# Shaping a nanobody against a Eubacteriales predicted transcriptional regulator

The target was a predicted transcriptional regulator from Eubacteriales, possibly one domain of it: MNFDSKIPIYLQLHNHFQKLILSGELAPGMPIPSFRKIASEAQVNTNTVQRAMISLVHEGLVGKETGKGYSVIKDQEKIMYRRQELVQYTTKQFLHAMKALGYDRQQIIEVVFQYSNDNSDYGFENRIPTKGKLAER

The starting nanobody, numbered sequentially along its chain: EVQLQASGGGLVQPGGSLRLSCAASGITFALVTMSWYRQAPGKQREVVATITFFGNTKYQDSVEGRFTISRDMAKNTVYLQMNSLKPEDTAVYFCNADHPFAGDKQYWGQGTQVTVSS

The predicted pose of the binder on its target:
Amino acid sequence: MNFDSKIPIYLQLHNHFQKLILSGELAPGMPIPSFRKIASEAQVNTNTVQRAMISLVHEGLVGKETGKGYSVIKDQEKIMYRRQELVQYTTKQFLHAMKALGYDRQQIIEVVFQYSNDNSDYGFENRIPTKGKLAER
Amino acid sequence: EVQLQASGGGLVQPGGSLRLSCAASGITFALVTMSWYRQAPGKQREVVATITFFGNTKYQDSVEGRFTISRDMAKNTVYLQMNSLKPEDTAVYFCNADHPFAGDKQYWGQGTQVTVSS
């Protein structure tokens, strides 16, 4: 895993598993590999993996059964609710940041459309906002 | 059912380049560690390059700096870019998937022949 040096490693591991769970790639009830296996695959120590896994338990996405390892929770409704919370939070943070840069609603919509536009493989190059107009807000 | 299909082998001169592809189906690519192995005539199959489910890469010493493993999550495909090829790289190349979330179950593709000769 290519870790960002600006972010704690355990949090990056947490976020990686969180995304797998919330996207549905790691299904409800699916077992989590051993801490030693994760540590080897991510090239980190097992204490870092343990901290990440404990934080996933606190978030309510991972559970532990006595005598067994860790697994994704079986409650799909709780997973979907958590996903919804993160979508709302991420959207609010994005809108706040764009408004702080001087973008209004229409400009924000245009930027999102351009980056997601199927007609342009190079959305950045075709619709990179000119200076002045976006910076004046 | 998991299927792995390796392709891109061929005949190339020393110093040349090839790019191998391994398309996977029936497997969640984000949950598996992908490797390229090779087997030369009369030799044991050996790991050449690995990309873990986290995206970490590992290389056999003899190929490090010359080979690059990568993956395309949208196409469910792993690649091996082989540069500065040597006659010693001649082998059948196999892709392998190791599924840590399924008890380290392993899956193998059919091989693709790489021949480096003048």
């Amino acid at each position: 895993m290519n870790f960002d040096s600006k972010i704690p490693i355990y949090l990056q591991l947490h976020n990686h598993f969180q995304k797998l769970i919330l996207s549905g790639e790691l299904a409800p009830g699916m077992p989590i590999p051993s801490f030693r296996k994760i540590a080897s695959e991510a090239q980190v120590n097992t204490n870092t993996v343990q901290r990440a896994m404990i934080s996933l338990v606190h978030e309510g996405l991972v559970g532990k059964e006595t005598g067994k390892g860790y697994s994704v929770i079986k409650d799909q409704e709780k997973i979907m609710y958590r996903r919804q919370e993160l979508v709302q939070y991420t959207t609010k943070q994005f809108l706040h940041a764009m408004k702080a840069l001087g973008y209004d609603r229409q400009q924000i919509i245009e930027v999102v459309f351009q980056y997601s536009n199927d007609n342009s493989d190079y959305g950045f190059e075709n619709r990179i906002p000119t200076k002045g107009k976006l910076a004046e807000r | 059912e998991v299927q792995l299909q390796a392709s891109g082998g061929g005949l190339v001169q020393p110093g040349g380049s090839l790019r191998l592809s391994c398309a996977a189906s029936g497997i969640t690519f984000a949950l598996v560690t992908m490797s390229w192995y090779r087997q030369a005539p009369g030799k044991q199959r050996e790991v050449v390059a690995t990309i873990t489910f986290f995206g970490n890469t590992k290389y056999q010493d003899s190929v490090e700096g010359r080979f690059t493993i990568s993956r395309d999550m949208a196409k469910n495909t792993v690649y091996l870019q082989m540069n500065s090829l040597k006659p010693e790289d001649t082998a059948v190349y196999f892709c392998n998937a190791d599924h840590p979330f399924a008890g380290d179950k392993q899956y193998w593709g059919q091989g693709t022949q790489v021949t480096v000769s003048s």

All structures and outcomes here came from computational prediction and assessment of the interface, not from measurement.

## CDR2, CDR3 and the surface around target Glu41

The first step put tyrosine in place of both Thr52 and Phe54 in the nanobody's CDR2. It scored far below the starting design, which remained the incumbent, and could not be placed reliably on the target. Thr52 had hydrogen-bonded to the backbone of target Glu41, while Phe54 had nestled among target Met1, Leu13, His16, Phe17, Ile38, Glu41 and Ala42. Crowding at 52, or a hydroxyl in that largely nonpolar pocket, may have spoiled the fit.

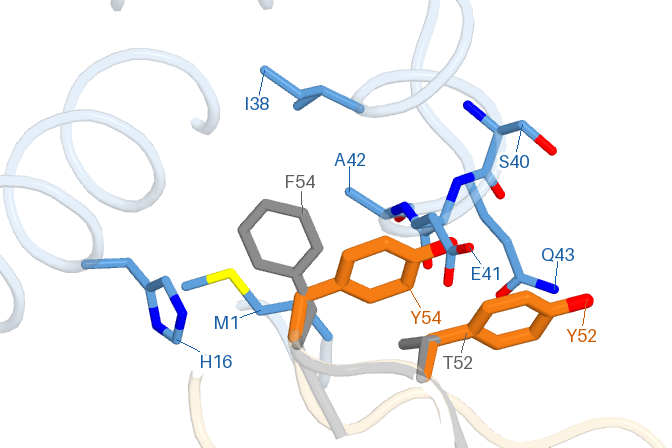
Tyr52 and Tyr54 overlaid on the earlier pose near target His16, Ile38 and Glu41, with old side chains gray, new ones orange and target residues blue. The close-ups each come from a single predicted structure, whose polar contacts are dashed; only those that persist from model to model count as bonds in the text.

Lysine in place of Thr33 and tyrosine in place of Phe101 had a strongly negative predicted effect, leaving no dependable binding geometry. Thr33 in CDR1 had hydrogen-bonded to target Glu41, and Phe101 in CDR3 had rested against target Phe17, Leu26 and Pro33. Lysine complements glutamate in charge, but may have been too long here.

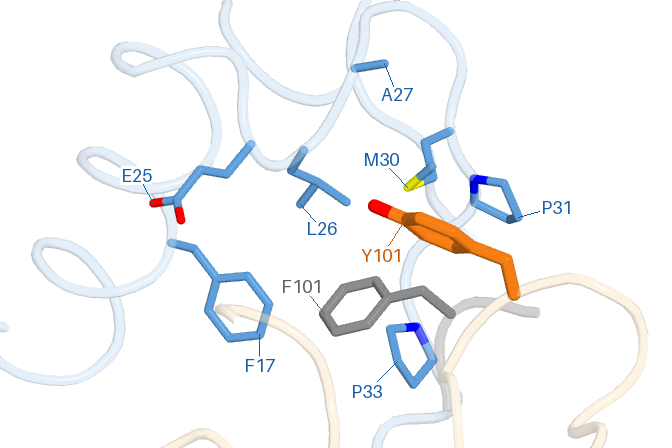
Tyr101 overlaid on the earlier pose near target Phe17, Leu26 and Pro33.

Next came valine in place of Phe53, tyrosine in place of Asn56 and isoleucine in place of Pro100. This design ranked higher and became the incumbent. Val53 made a backbone hydrogen bond to target Glu41, where the ring had leaned before. Ile100 kept proline's contacts with target Pro33 and Lys37 and also reached Glu41. Tyr56 still lay against target Gln43 but gave up asparagine's hydrogen bonds to target Met1, Glu41, Ala42 and Gln43, which were apparently dispensable in this combination.

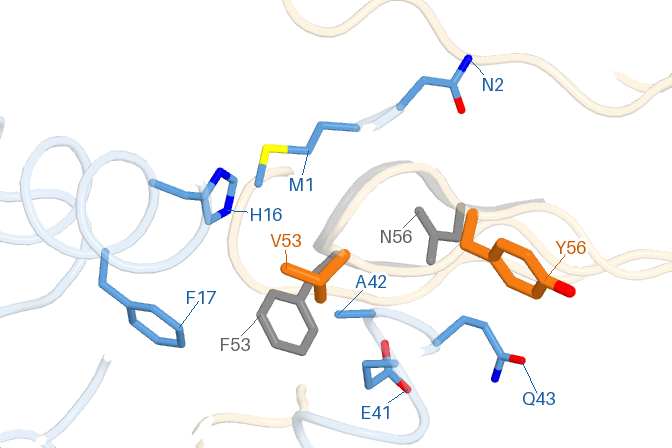
Tyr56 and Val53 with target His16, Glu41, Ala42 and Gln43.

With alanine in place of Leu31, serine in place of Phe54 and leucine in place of Phe101, the nanobody was predicted to bind far worse, and its position was uncertain. Leu31 had only grazed the target around Leu20 and Leu26, so removing both rings from their nonpolar surroundings seemed the likelier cause.

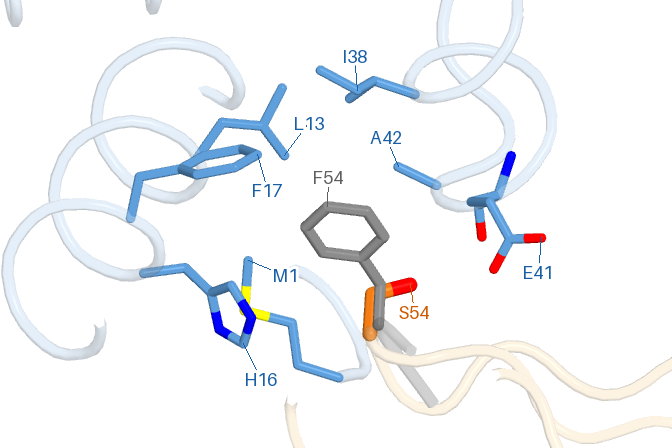
Ser54 overlaid on the earlier pose near target Leu13, Phe17 and Ile38.

Lysine in place of Val53 and leucine in place of Tyr56 ranked far lower. The old residues had engaged target Glu41 and Gln43, respectively. A charge at 53 may have been hard to accommodate, but no trustworthy complex emerged to show it.

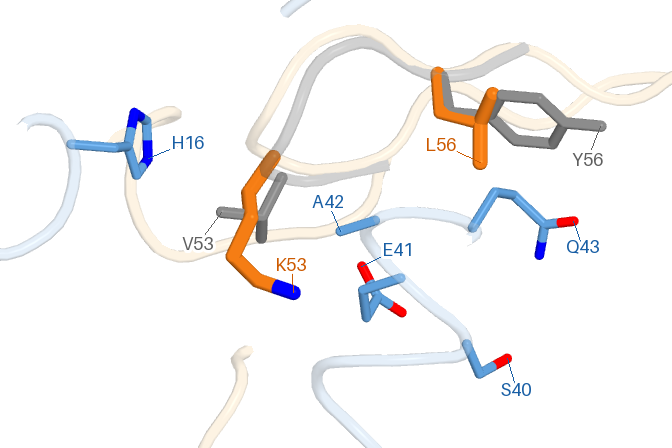
Leu56 and Lys53 overlaid on the earlier pose near target His16, Glu41 and Gln43.

The next step put arginine in place of both Gly55 and Asp104, leucine in place of Tyr56 and tyrosine in place of Phe101. The predicted effect was negative. Arg55 gained packing and a backbone hydrogen bond with target Met1, and Leu56 stayed against target Gln43. Tyr101 traded target Phe17 and Leu26 for Met30 and Pro31, hydrogen-bonding to the latter's backbone. Arg104 lost the salt bridge to target Lys37, as expected of a charge reversal, and the nanobody's Ile100 left target Glu41. The losses presumably outweighed the gains.

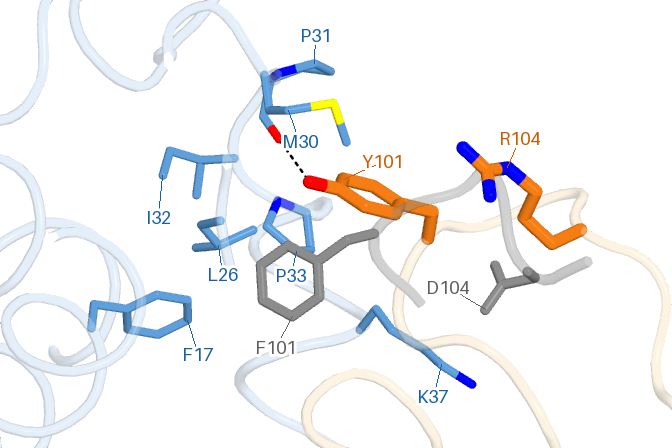
Tyr101 and Arg104 with target Phe17, Met30, Pro31 and Lys37.

## CDR1 and the edge at target Glu25

Leucine in place of both Ala30 and Phe54, phenylalanine in place of Tyr56 and arginine in place of Phe101 scored far below the incumbent, with no credible placement. Ala30 had merely brushed target Leu20 and Glu25, and Tyr56 had covered target Gln43. The greater cost plausibly lay in removing the pocket's ring at 54 and bringing a charge toward target Phe17 and Leu26.

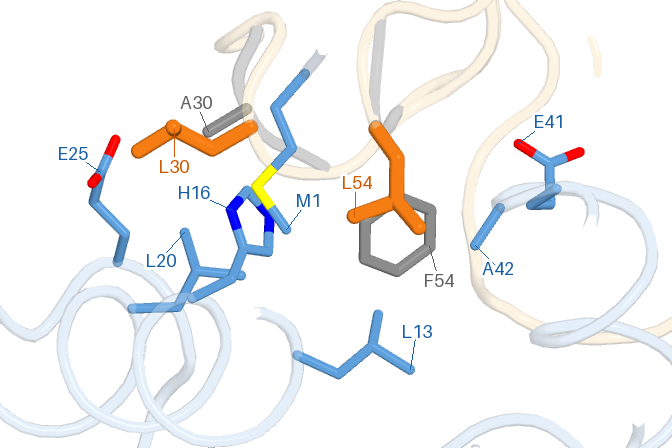
Leu54 and Leu30 overlaid on the earlier pose near target Leu13, His16, Leu20 and Glu25.

Histidine in place of Ala30, threonine in place of Val53 and leucine in place of Gly55 ranked far lower. Yet His30 settled against target Glu25, Thr53 kept the backbone bond to target Glu41, and Leu55 skimmed target Met1 as glycine had. The nanobody's Asp104 even added packing against target Lys37. The contacts did not explain this result.

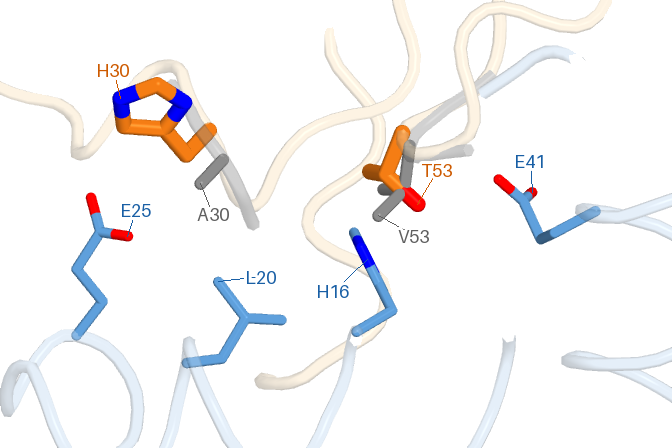
His30 and Thr53 with target His16, Leu20, Glu25 and Glu41.

Isoleucine in place of Thr28 and leucine in place of Val32 had a positive predicted effect, and both were carried forward. Ile28 lay against target Glu25, which threonine had scarcely reached. Elsewhere, the nanobody's Thr33 gained packing against target Glu41, and its Gly55 a backbone hydrogen bond with target Met1. Leu32, like valine, made no lasting target contact, so any contribution was probably indirect, perhaps through loop shape.

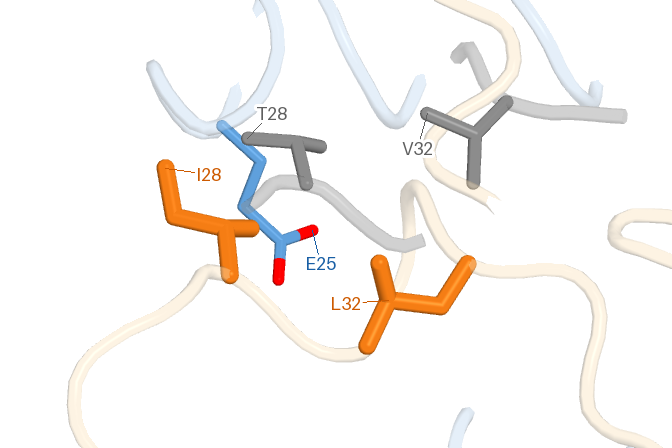
Ile28 and Leu32 with target Glu25.

Tyrosine in place of both Ile28 and Phe101, glutamate in place of Thr33 and arginine in place of Tyr59 gave a design predicted to bind far worse, with its orientation unresolved. Tyr59 had made no steady contact, but Ile28 had met target Glu25, and Phe101 the target's nonpolar patch. Glu33 risked repelling target Glu41, threonine's hydrogen-bond partner.

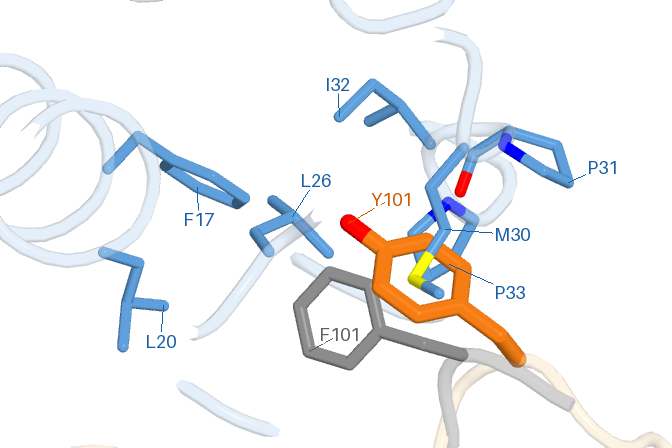
Tyr101 overlaid on the earlier pose near target Phe17, Leu26 and Pro33.

With leucine in place of Ile28, Thr33 and Tyr56, and methionine in place of Leu31, the design scored far below the incumbent and had no reliable placement. Leu31 had by then been resting on target Leu20 and Leu26. That fit may have suffered, and a leucine side chain at 33 could offer target Glu41 no hydrogen bond.

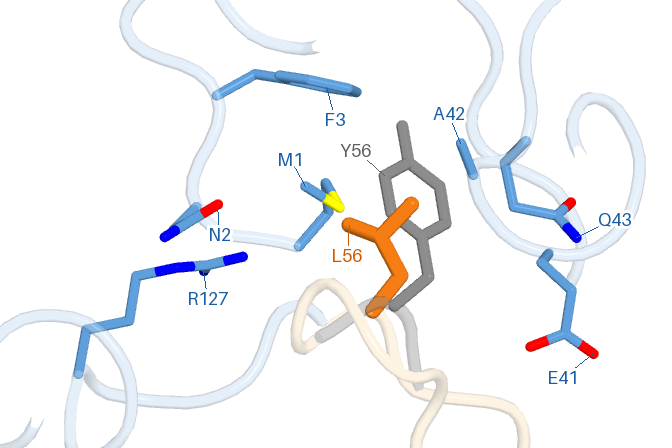
Leu56 overlaid on the earlier pose near target Met1, Ala42 and Gln43.

## CDR2 against target Met1, His16 and Gln43

The following step put isoleucine in place of Val53, valine in place of Tyr56, serine in place of Thr57 and glutamine in place of Lys58. It scored above the incumbent and replaced it. Ile53 kept the backbone bond to target Glu41 and added one to target His16. Val56 touched target Met1 and Ala42 as well as Gln43, suggesting that a compact side chain let the loop sit closer. Ser57 lost a faint contact with target Met1, while Gln58, like lysine, only skimmed target Ser40 and Gln43.

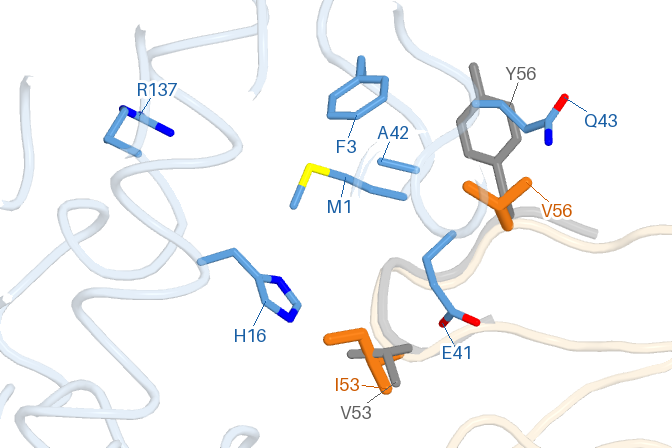
Val56 and Ile53 with target Met1, His16, Glu41, Ala42 and Gln43.

Arginine in place of Ile28 and tyrosine in place of Val56 ranked lower. Arg28 formed a salt bridge with target Glu25, against which the nanobody's Ala30 now also rested. However, the nanobody shifted, Tyr56 lacked valine's packing with target Met1, and Ile53 lost its bond to target His16. A new ion pair apparently could not repay a looser CDR2 fit.

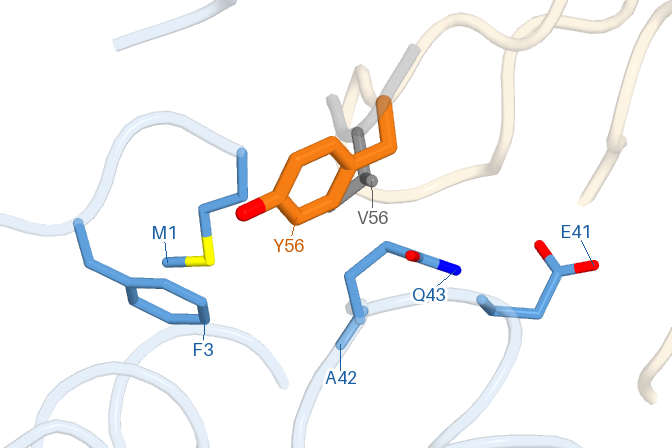
Tyr56 with target Met1, Ala42 and Gln43.

For leucine in place of Ile28, lysine in place of Thr52 and isoleucine in place of Val56, the predicted effect was strongly negative, and no convincing complex formed. The changes facing target Glu25 and Gln43 were chemically mild. Suspicion therefore fell on Lys52, a long, charged residue where a small one had bonded to the backbone of target Glu41.

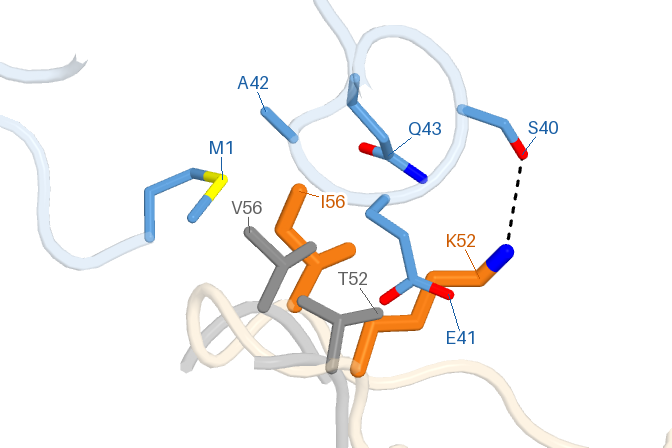
Ile56 and Lys52 overlaid on the earlier pose near target Ser40, Glu41 and Gln43.

Asparagine in place of Thr33, with leucine in place of both Phe54 and Gly55, ranked far lower. The nanobody adopted a different pose, in which Asn33 had no steady partner, Leu54 met target Lys19 instead of the pocket, and Leu55 lay against target Glu25. Losing the ring and the bond to target Glu41 may have released the original arrangement.

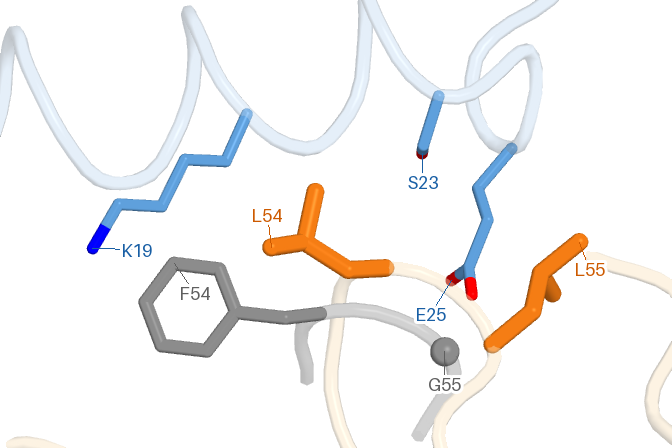
Leu54 and Leu55 near target Lys19, Ser23 and Glu25, with the old nanobody overlaid on the new pose.

A design with asparagine in place of Thr33 and threonine in place of Ile53 was predicted to bind far worse. It too sat differently: Thr53 touched and hydrogen-bonded to target His16, Asn33 grazed target Lys133, and neither held target Glu41. Keeping the nanobody's Phe54 was evidently not enough to preserve the pose.

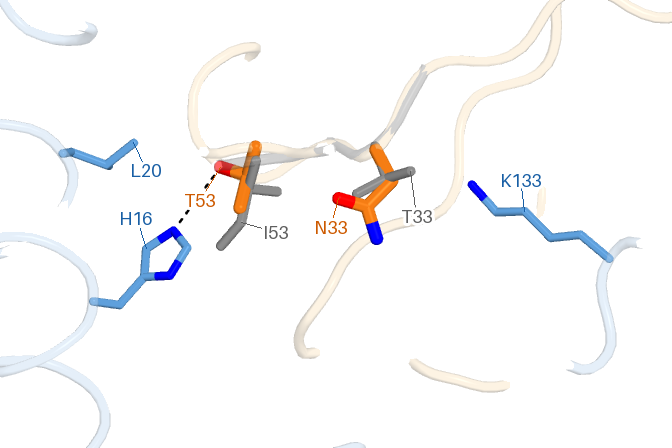
Thr53 and Asn33 near target His16, Leu20 and Lys133, with the old nanobody overlaid on the new pose.

Tyrosine in place of Leu31, proline in place of Phe54 and isoleucine in place of Val56 scored far below the incumbent, with no well-defined binding mode. Proline lacks both the aromatic ring that had filled the pocket and a backbone NH, and it may have distorted a loop that had bonded to target Met1. Tyr31 might also have crowded target Leu20 and Leu26.

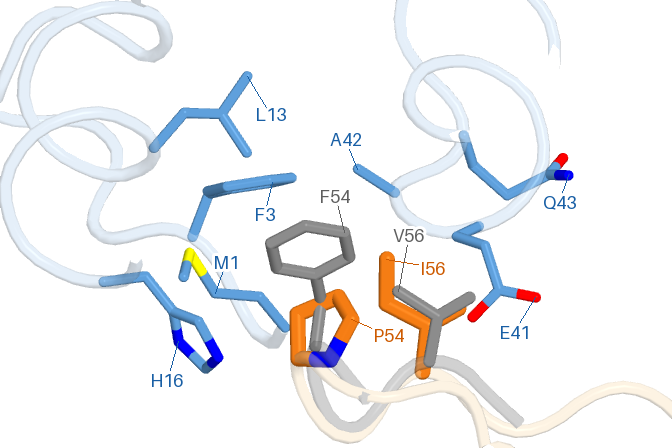
Pro54 and Ile56 overlaid on the earlier pose near target Met1, Leu13, His16 and Gln43.

## The whole interface

The best design was the incumbent carrying Ile28, Leu32, Ile53, Val56, Ser57, Gln58 and Ile100, and it ranked far higher than the start, with a confidently predicted interface: EVQLQASGGGLVQPGGSLRLSCAASGIIFALLTMSWYRQAPGKQREVVATITIFGVSQYQDSVEGRFTISRDMAKNTVYLQMNSLKPEDTAVYFCNADHIFAGDKQYWGQGTQVTVSS

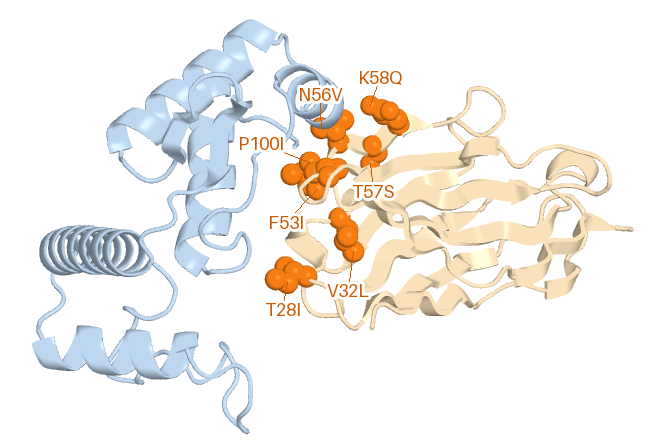
The final complex, with the target pale blue, the nanobody pale orange and side chains that differ from the start as orange spheres.

The predictions favored phenylalanine at nanobody positions 54 and 101, one in the pocket lined by target Leu13, His16, Phe17 and Ile38, the other on target Phe17, Leu26 and Pro33. They also favored small hydrogen-bonding threonines at 33 and 52 beside target Glu41, and aspartates at 98 and 104 paired with target Lys37. Around this core they preferred branched nonpolar side chains: Ile28 against target Glu25, Leu31 on target Leu20 and Leu26, Ile53 and Val56 flanking the pocket's ring, and Ile100 across target Pro33, Lys37 and Glu41.

Designs ranked lower whenever they replaced either phenylalanine or either threonine, put a polar side chain at 53, enlarged Gly55, or introduced lysine or arginine, even beside a target glutamate. Because the changes always came in groups, these were patterns across designs, and none was established for a single residue alone.